# Tuning a minibinder against a clostridial nucleotidyltransferase domain

The target is a polymerase beta nucleotidyltransferase domain-containing protein from Clostridia.

Target sequence: MKNRPVSQEYLENLRRAWQERARRKKEDMEKLRREALLKASAAAAHLKAKYGAAAVYLFGSLAGGGHFCKSSDIDLLVEGFPPEKSYWRMLVELEEITSPLEVSVVLAEDAVPGLREKARKEGILL

Starting minibinder sequence: SKRRRRAIKRMAKNAFLEVMSVPPGSEDLLAVKREAVERMRQVARRYPDPQVLKWFKHLVKRIF

Modelled complex:
């Protein structure tokens, strides 16, 4: 095999750069998912400890293996939230725990029946 | 849309925080509460999706 053409080396360099970029994206996404799961667990612990929540289910893209990115929410369904406590105070506290990730909280009494069943069946109990 | 829902959530959160920042004995507290609720009522009327209505319900419940 004679010397490779200059265009061949150029194409190989582009391929290598593309592969490295793809590898970094995968690593970054895996790191982001790990951080999100830790923060979701911390949020659930707070809900149970301060608010006496009976159960906290993670649902949505983080739970189901769908595409989870920096702009995705941590989606929580909460059972047993006390009616005398403030939803908005709780949400502000959770946003501090999950920052910079957004958190979306649905109380079981506010959820449509399909969502509660899906979260219990397909979600992650935290 | 997800972007609009997030903007509305942020507005409701900020309304809650504004009210909570006013000292309990302040003369301004009732006015701040009324203004916050009216602003969010207008949003809920314009975008009456079920989640927005639930957020508004929870805001009113704890502000008053």
């Amino acid at each position: 095999m004679k010397n490779r053409p200059v265009s061949q080396e150029y194409l190989e360099n582009l391929r290598r750069a593309w592969q490295e970029r793809a590898r970094r994206k995968k690593e970054d996404m895996e790191k982001l998912r790990r951080e999100a799961l830790l923060k979701a667990s911390a949020a659930a612990a707070h809900l149970k400890a301060k608010y006496g929540a009976a159960a906290v289910y993670l649902f949505g893209s983080l739970a189901g293996g769908g595409h989870f990115c920096k702009s995705s929410d941590i989606d929580l369904l909460v059972e047993g939230f006390p009616p005398e406590k403030s939803y908005w105070r709780m949400l502000v506290e959770l946003e501090e725990i999950t920052s910079p990730l957004e958190v979306s909280v649905v109380l079981a009494e506010d959820a449509v029946p399909g969502l509660r069943e899906k979260a219990r069946k397909e979600g992650i109990l935290l | 849309s997800k972007r609009r829902r997030r903007a509305i959530k942020r507005m409701a959160k900020n309304a809650f925080l504004e009210v909570m920042s006013v000292p309990p004995g302040s003369e301004d507290l009732l006015a701040v509460k009324r203004e916050a609720v009216e602003r969010m009522r207008q949003v809920a009327r314009r975008y009456p999706d079920p989640q927005v209505l639930k957020w508004f319900k929870h805001l009113v419940k704890r502000i008053f």

All structures and binding outcomes here are computed predictions, untested by experiment.

## Round 1: R6L/K13H

Problem: Is R6L/K13H a good or bad idea for predicted binding?

Solution: Bad idea; predicted binding drops far below that of the starting design, our reference. There, binder Arg6 forms a salt bridge with target Asp73, and binder Lys13 with target Glu95. The variant has no reliable docked position. Losing positive charge is a plausible cause, but the two changes cannot be separated.

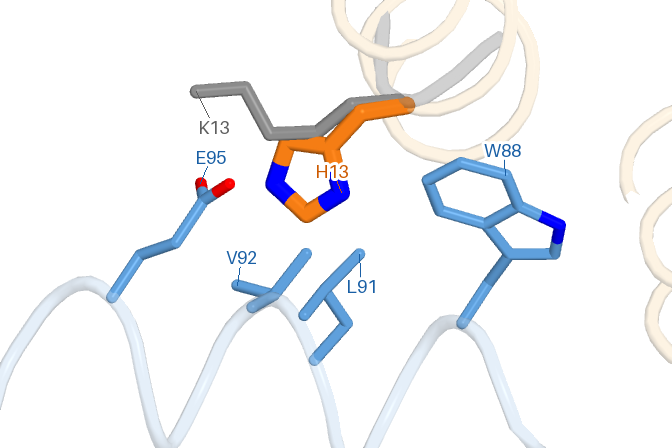
K13H overlaid on the reference pose, with the old side chain gray, the new one orange, and target Trp88, Leu91, Val92 and Glu95 blue. Here and below, any dashes link polar atoms that lie close in one sampled model; the text follows the consensus of the predictions, so the two can differ.

## Round 2: K9V

Problem: Is the binder predicted to bind better with K9V?

Solution: No, far worse. Binder Lys9 lies against target Trp88 and Leu91, pairs with Glu95 and Glu102, and hydrogen-bonds to the Val103 backbone. Short, uncharged valine probably cannot reach or satisfy those polar partners, and the binder's placement becomes uncertain.

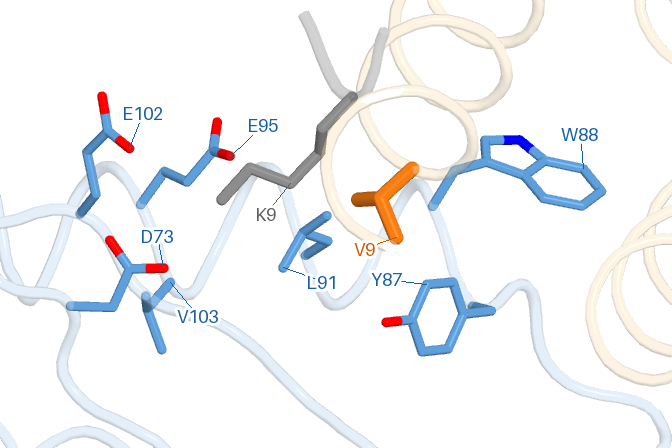
K9V near target Trp88, Leu91, Glu95, Glu102 and Val103.

## Round 3: R6Q/F16H

Problem: Would you expect R6Q/F16H to loosen the binder's hold?

Solution: Yes, the predicted hold loosens greatly, leaving no convincing complex. Glutamine lacks the charge that binder Arg6 offers target Asp73. Histidine is more polar than binder Phe16, which covers target Trp88, Arg89 and Val92. Either change, or both, could be responsible.

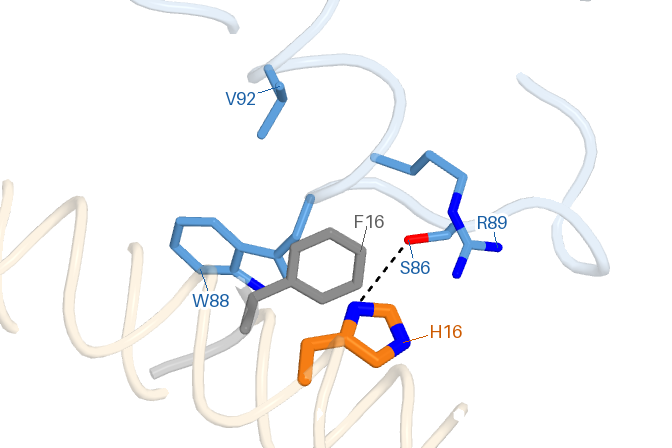
F16H beside target Trp88, Arg89 and Val92.

## Round 4: K9S/K57N

Problem: True or false: K9S/K57N strengthens predicted binding.

Solution: False; predicted binding gets much weaker, and the docking is unresolved. Asparagine removes the charge that pairs binder Lys57 with target Asp110. Serine, like valine, lacks the length and charge of binder Lys9, which may be enough to explain the drop.

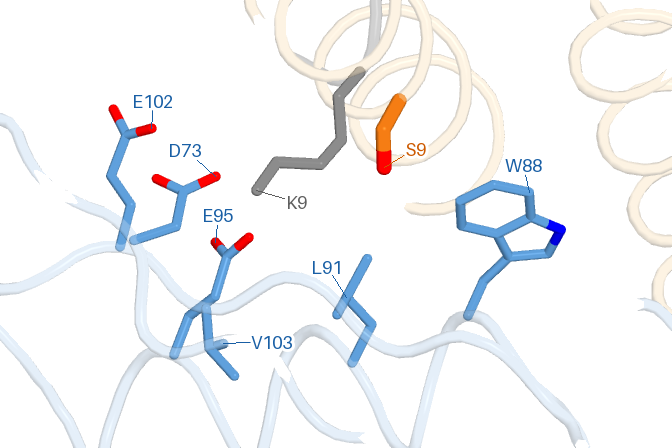
K9S near target Trp88, Glu95 and Glu102.

## Round 5: K9Y

Problem: How about K9Y: good idea or bad idea?

Solution: Bad idea; computed binding falls sharply, with no dependable pose. Tyrosine offers bulk and a hydroxyl, but cannot form salt bridges with target Glu95 and Glu102. Since both small and large replacements fare poorly, binder position 9 seems to need a positive charge on a flexible chain.

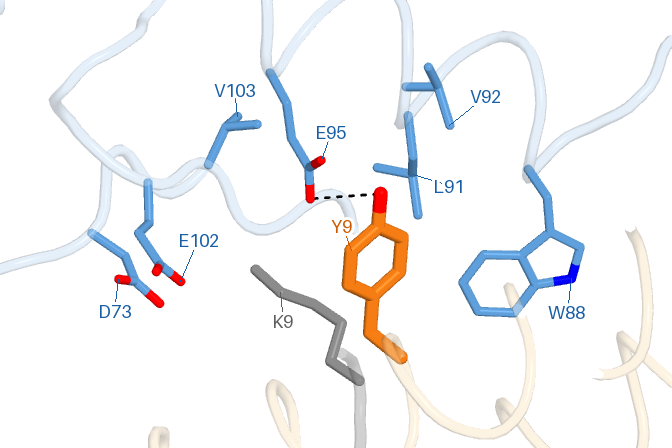
K9Y near target Trp88, Leu91, Glu95 and Glu102.

## Round 6: K13L

Problem: Does the modelled binder bind better with K13L?

Solution: No, it is predicted to bind far worse. Binder Leu13 keeps lysine's packing against target Trp88 and Val92 but loses the salt bridge to Glu95. A new pairing of binder Arg10 with target Glu102 does not compensate, suggesting that charge matters at this particular spot.

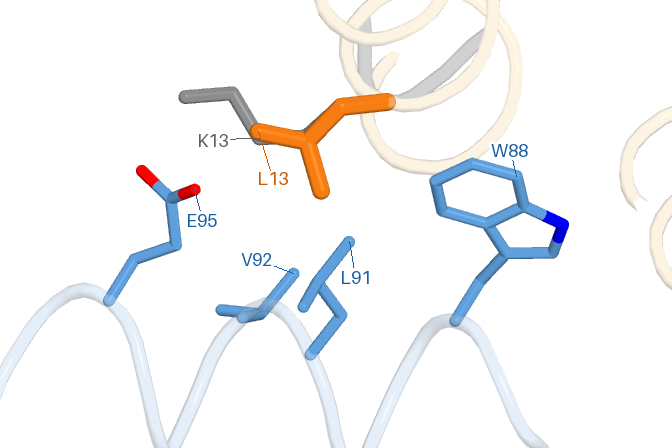
K13L beside target Trp88, Val92 and Glu95.

## Round 7: K13R/L59A

Problem: Would you expect K13R/L59A to weaken the binder's grip?

Solution: Yes, the predicted grip is much weaker, and no clear binding arrangement emerges. Arginine keeps the charge facing target Glu95 but alters its shape, while alanine removes most of the binder Leu59 side chain that touches target Trp88. Neither change can be singled out.

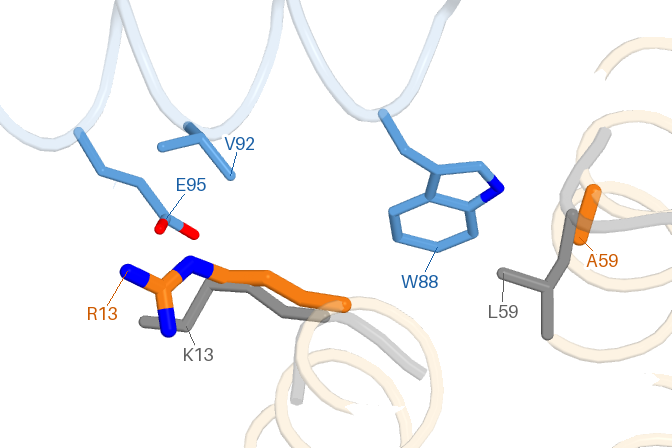
K13R/L59A with target Trp88, Val92 and Glu95.

## Round 8: L59H

Problem: True or false: L59H improves computed binding.

Solution: False; computed binding weakens greatly, and the binder cannot be placed reliably. Binder Leu59 gives target Trp88 a nonpolar neighbour. Histidine's flat, polar ring probably suits that environment poorly, since burying polar atoms without partners is costly.

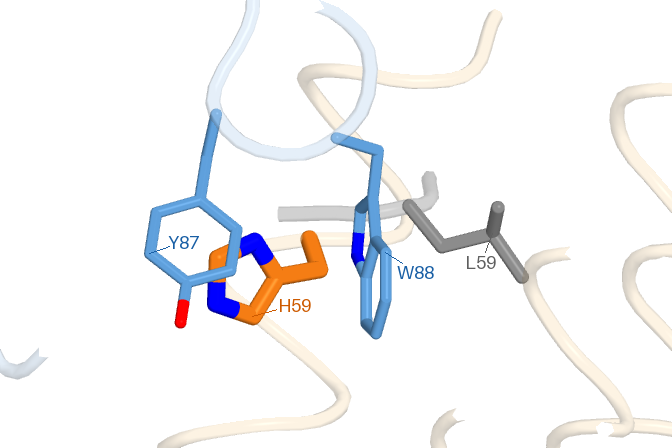
L59H overlaid on the reference pose, near target Tyr87 and Trp88.

## Round 9: H58I

Problem: Is H58I a good or bad idea for the interface?

Solution: Bad idea; predicted affinity plunges and the pose becomes doubtful. Binder His58 rests against target Tyr87 while hydrogen-bonding to Asp110. Isoleucine has neither a ring nor a polar group, so it may disturb both interactions.

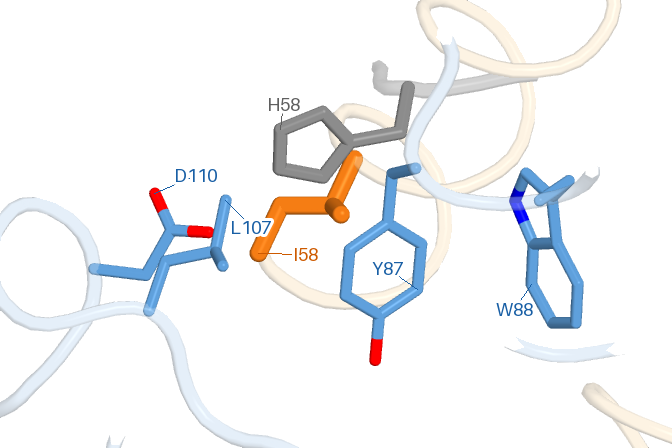
H58I overlaid on the reference pose, near target Tyr87, Leu107 and Asp110.

## Round 10: K13R/W55F

Problem: Is binding predicted to be better with K13R/W55F?

Solution: No, much worse, with no trustworthy docking. Binder Trp55 nestles against target Tyr87 and Trp88 and hydrogen-bonds to Tyr87. Phenylalanine is smaller and lacks the ring nitrogen. Arginine at binder position 13 again arrives with another change, so its own effect is unknown.

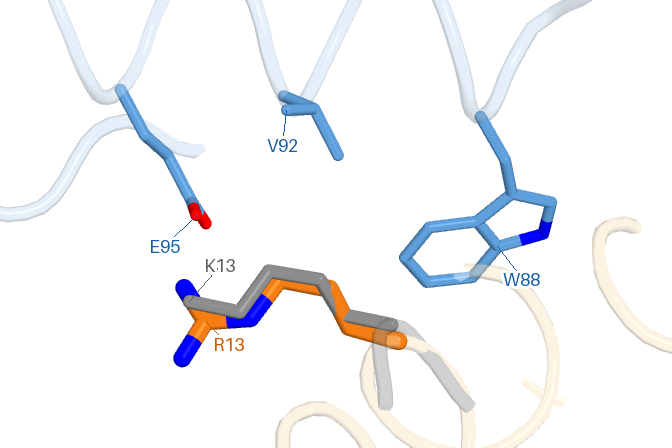
K13R overlaid on the reference pose, near target Trp88, Val92 and Glu95.

## Round 11: W55F

Problem: Would you expect W55F alone to loosen the hold?

Solution: Yes, the modelled hold loosens drastically, again without a settled pose. This change is therefore harmful even without K13R. An aromatic ring alone seems insufficient: target Tyr87 and Trp88 probably favor tryptophan's broader surface, its hydrogen bond, or both.

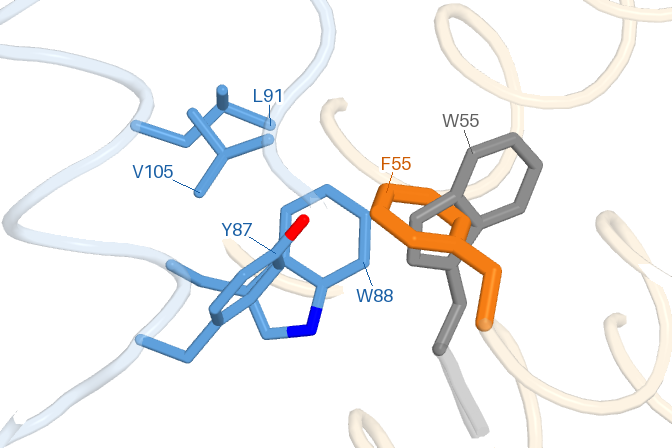
W55F beside target Tyr87, Trp88, Leu91 and Val105.

## Round 12: K57F

Problem: True or false: K57F strengthens predicted binding.

Solution: False; predicted binding is essentially unchanged, and the reference stays. Binder Lys57 loses its salt bridge to target Asp110, and phenylalanine finds no lasting contact. That bridge appears dispensable, which points toward K9S as the main problem in round 4.

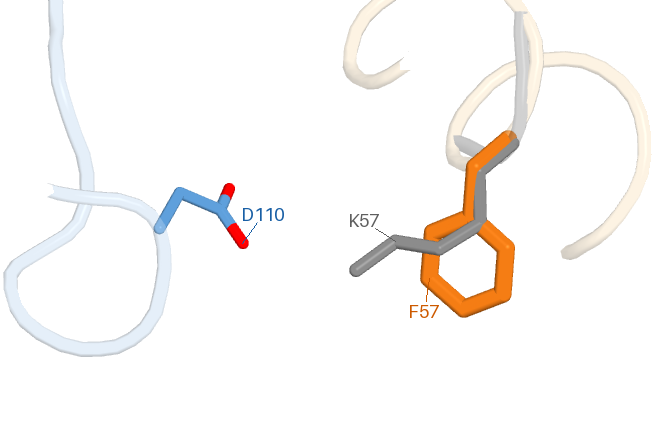
K57F near target Asp110.

## Round 13: W55T/H58K

Problem: Consider W55T/H58K: good idea or bad idea?

Solution: Bad idea; computed binding drops steeply, leaving the complex poorly defined. The binder loses the rings of Trp55 and His58, which both lean on target Tyr87. Each position has already proved sensitive alone, so both changes may contribute.

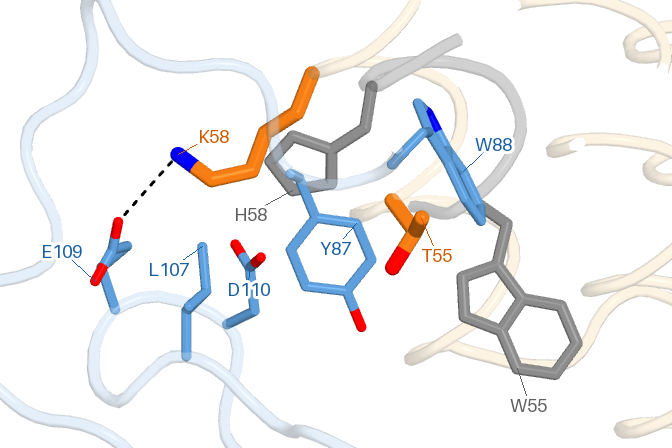
W55T/H58K with target Tyr87, Trp88 and Asp110.

## Round 14: D49T

Problem: Is the binder predicted to bind better with D49T?

Solution: Yes, better, and this variant becomes the reference. Binder position 49 lies in a loop, where neither residue steadily touches the target. Elsewhere, binder Arg5 gains a salt bridge with target Asp73, and binder Arg62 meets target Glu84. The effect may be indirect, through loop shape or overall charge; the contacts do not settle it.

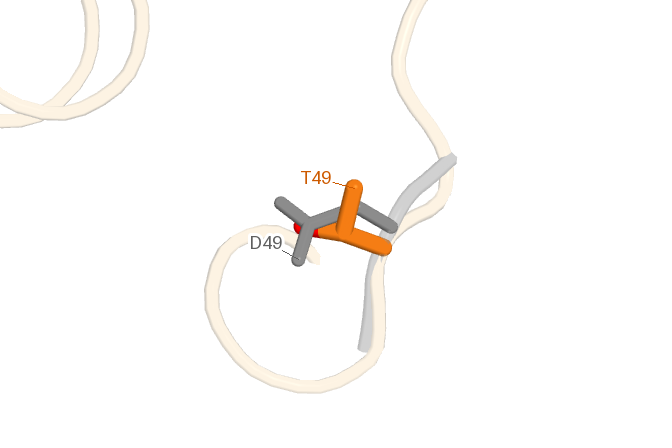
D49T, with no target residue close enough to draw.

## Round 15: K54A

Problem: Would you expect K54A to loosen the binder's hold?

Solution: No, it tightens the predicted hold and joins D49T in the reference. Binder Ala54 still touches target Asp110, as lysine does, and binder Pro50 now reaches target Val112. The smaller side chain may let this end of the third helix sit closer. Meanwhile, binder Arg62 leaves target Glu84 and lies near the like-charged target Arg89.

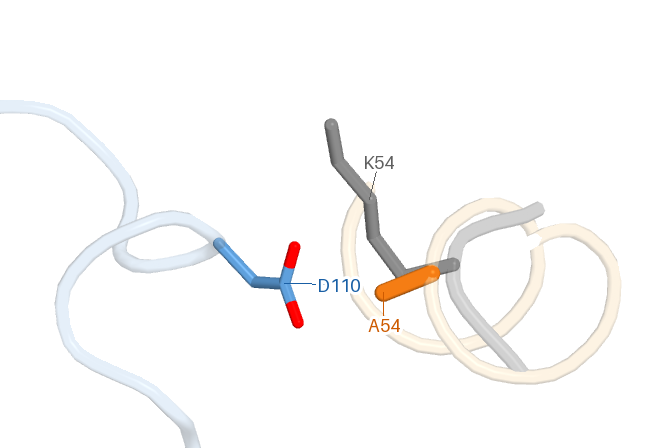
K54A beside target Asp110.

## Round 16: K61Y

Problem: True or false: K61Y strengthens modelled binding.

Solution: False; modelled binding holds steady, so the change is not kept. Binder Lys61 hydrogen-bonds to the backbone of target Pro83, whereas tyrosine makes no persistent contact. Binder Arg62 also ceases to crowd target Arg89. Either the lost bond matters little or the effects cancel.

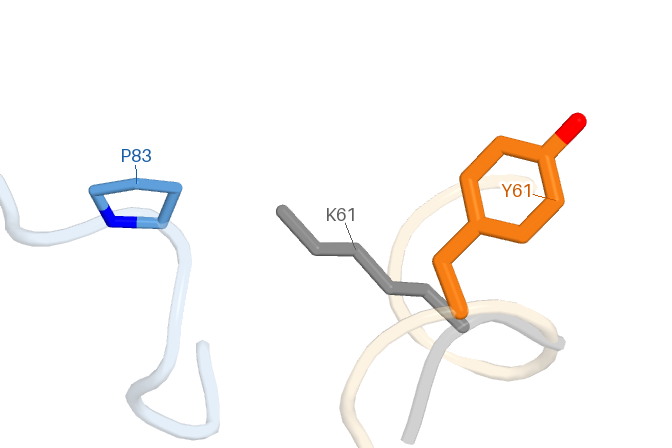
K61Y near target Pro83.

## Round 17: K61I/R62D

Problem: Is K61I/R62D a good or bad idea for predicted binding?

Solution: Good idea; predicted affinity rises, and both changes enter the reference. Binder Ile61 gives up the bond to target Pro83. Binder Asp62 stays against target Ser86 and adds hydrogen bonds to it and to the backbone of Tyr87 and Trp88. It also removes a positive charge beside target Arg89.

Aspartate suits the start of a helix, where backbone NH groups lack partners. That makes R62D the likelier contributor, though it is not tested alone.

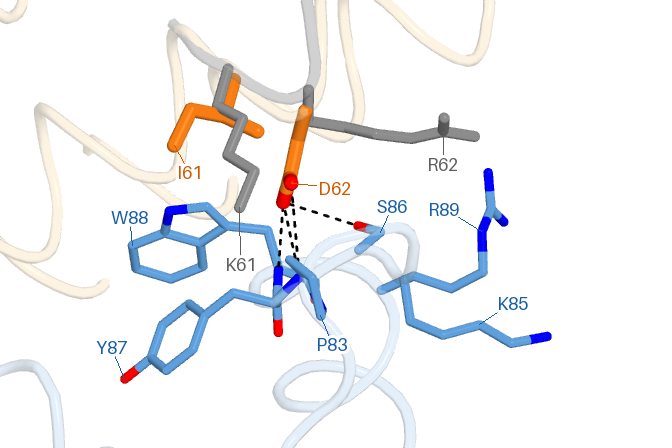
K61I/R62D with target Pro83, Ser86, Tyr87, Trp88 and Arg89.

## Round 18: R5N

Problem: Is the binder expected to bind better with R5N?

Solution: No, about the same, so the reference keeps Arg5. Asparagine drops the salt bridge to target Asp73 and forms nothing steady in its place. Binder Arg6 also pairs with that aspartate, which may make Arg5 redundant.

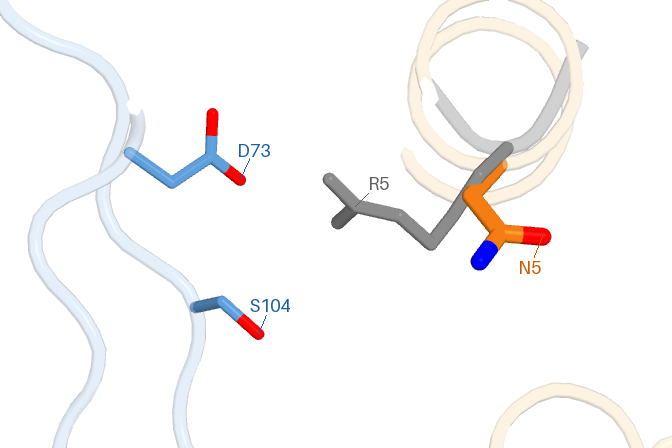
R5N near target Asp73 and Ser104.

## Round 19: A54Y/D62Y

Problem: Would you expect A54Y/D62Y to loosen the hold?

Solution: Yes, the predicted hold loosens greatly, and neither change is kept. Binder Tyr54 adds contact with target Tyr87 and a hydrogen bond to Asp110, while binder Phe16 regains target Val92. However, binder Tyr62 loses aspartate's hydrogen bonds, binder Trp55 parts from target Tyr87, and binder Pro50 leaves target Val112. The added bulk seems to displace more valuable interactions, though each tyrosine's share is unknown.

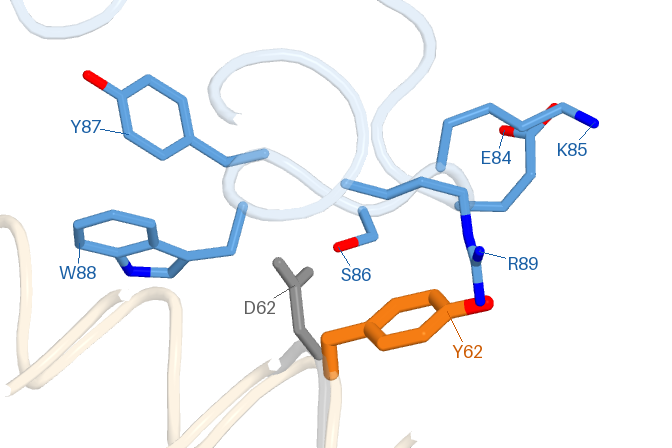
D62Y near target Ser86, Tyr87, Trp88 and Arg89.

## The resulting design

The best design is the round 17 variant, carrying D49T/K54A/K61I/R62D. It has a confidently modelled interface and is predicted to bind far better than the start.

Final sequence: SKRRRRAIKRMAKNAFLEVMSVPPGSEDLLAVKREAVERMRQVARRYPTPQVLAWFKHLVIDIF

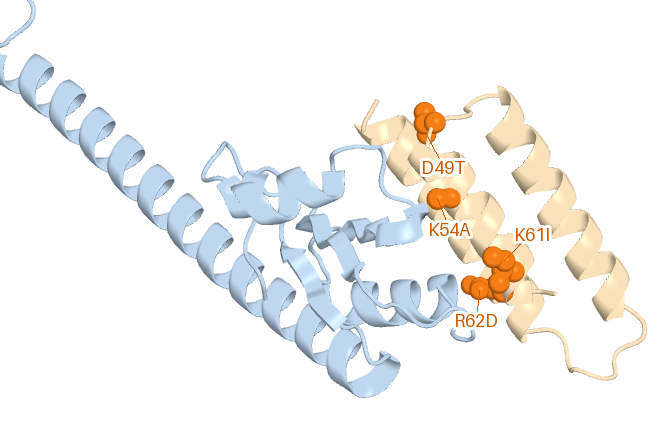
The final complex, with the target pale blue, the binder pale orange, and side chains that differ from the start as orange spheres.

## What this target wants from a binder

The predictions favor a binder that surrounds target Trp88 with nonpolar surface and meets the nearby acidic residues with positive charge. On the binder's first helix, Lys9 and Lys13 do both: their carbon chains lie against target Trp88 while their tips reach Glu95 and, for Lys9, Glu102. Binder Arg6 and Phe16 also look worth keeping, although they are changed only in combinations.

On the binder's third helix, the predictions favor Trp55 and His58, rings that both pack and hydrogen-bond, along with nonpolar Leu59. They also favor small Ala54, Thr49 in the preceding loop and, probably, Asp62 to accept hydrogen bonds where the target's helix begins. Binder positions 5, 57 and 61 show room for variation despite their polar contacts.

For predicted affinity, avoid neutralizing binder Lys9 or Lys13, shrinking Trp55, making position 58 aliphatic or 59 polar, and placing bulky rings at 54 and 62 together.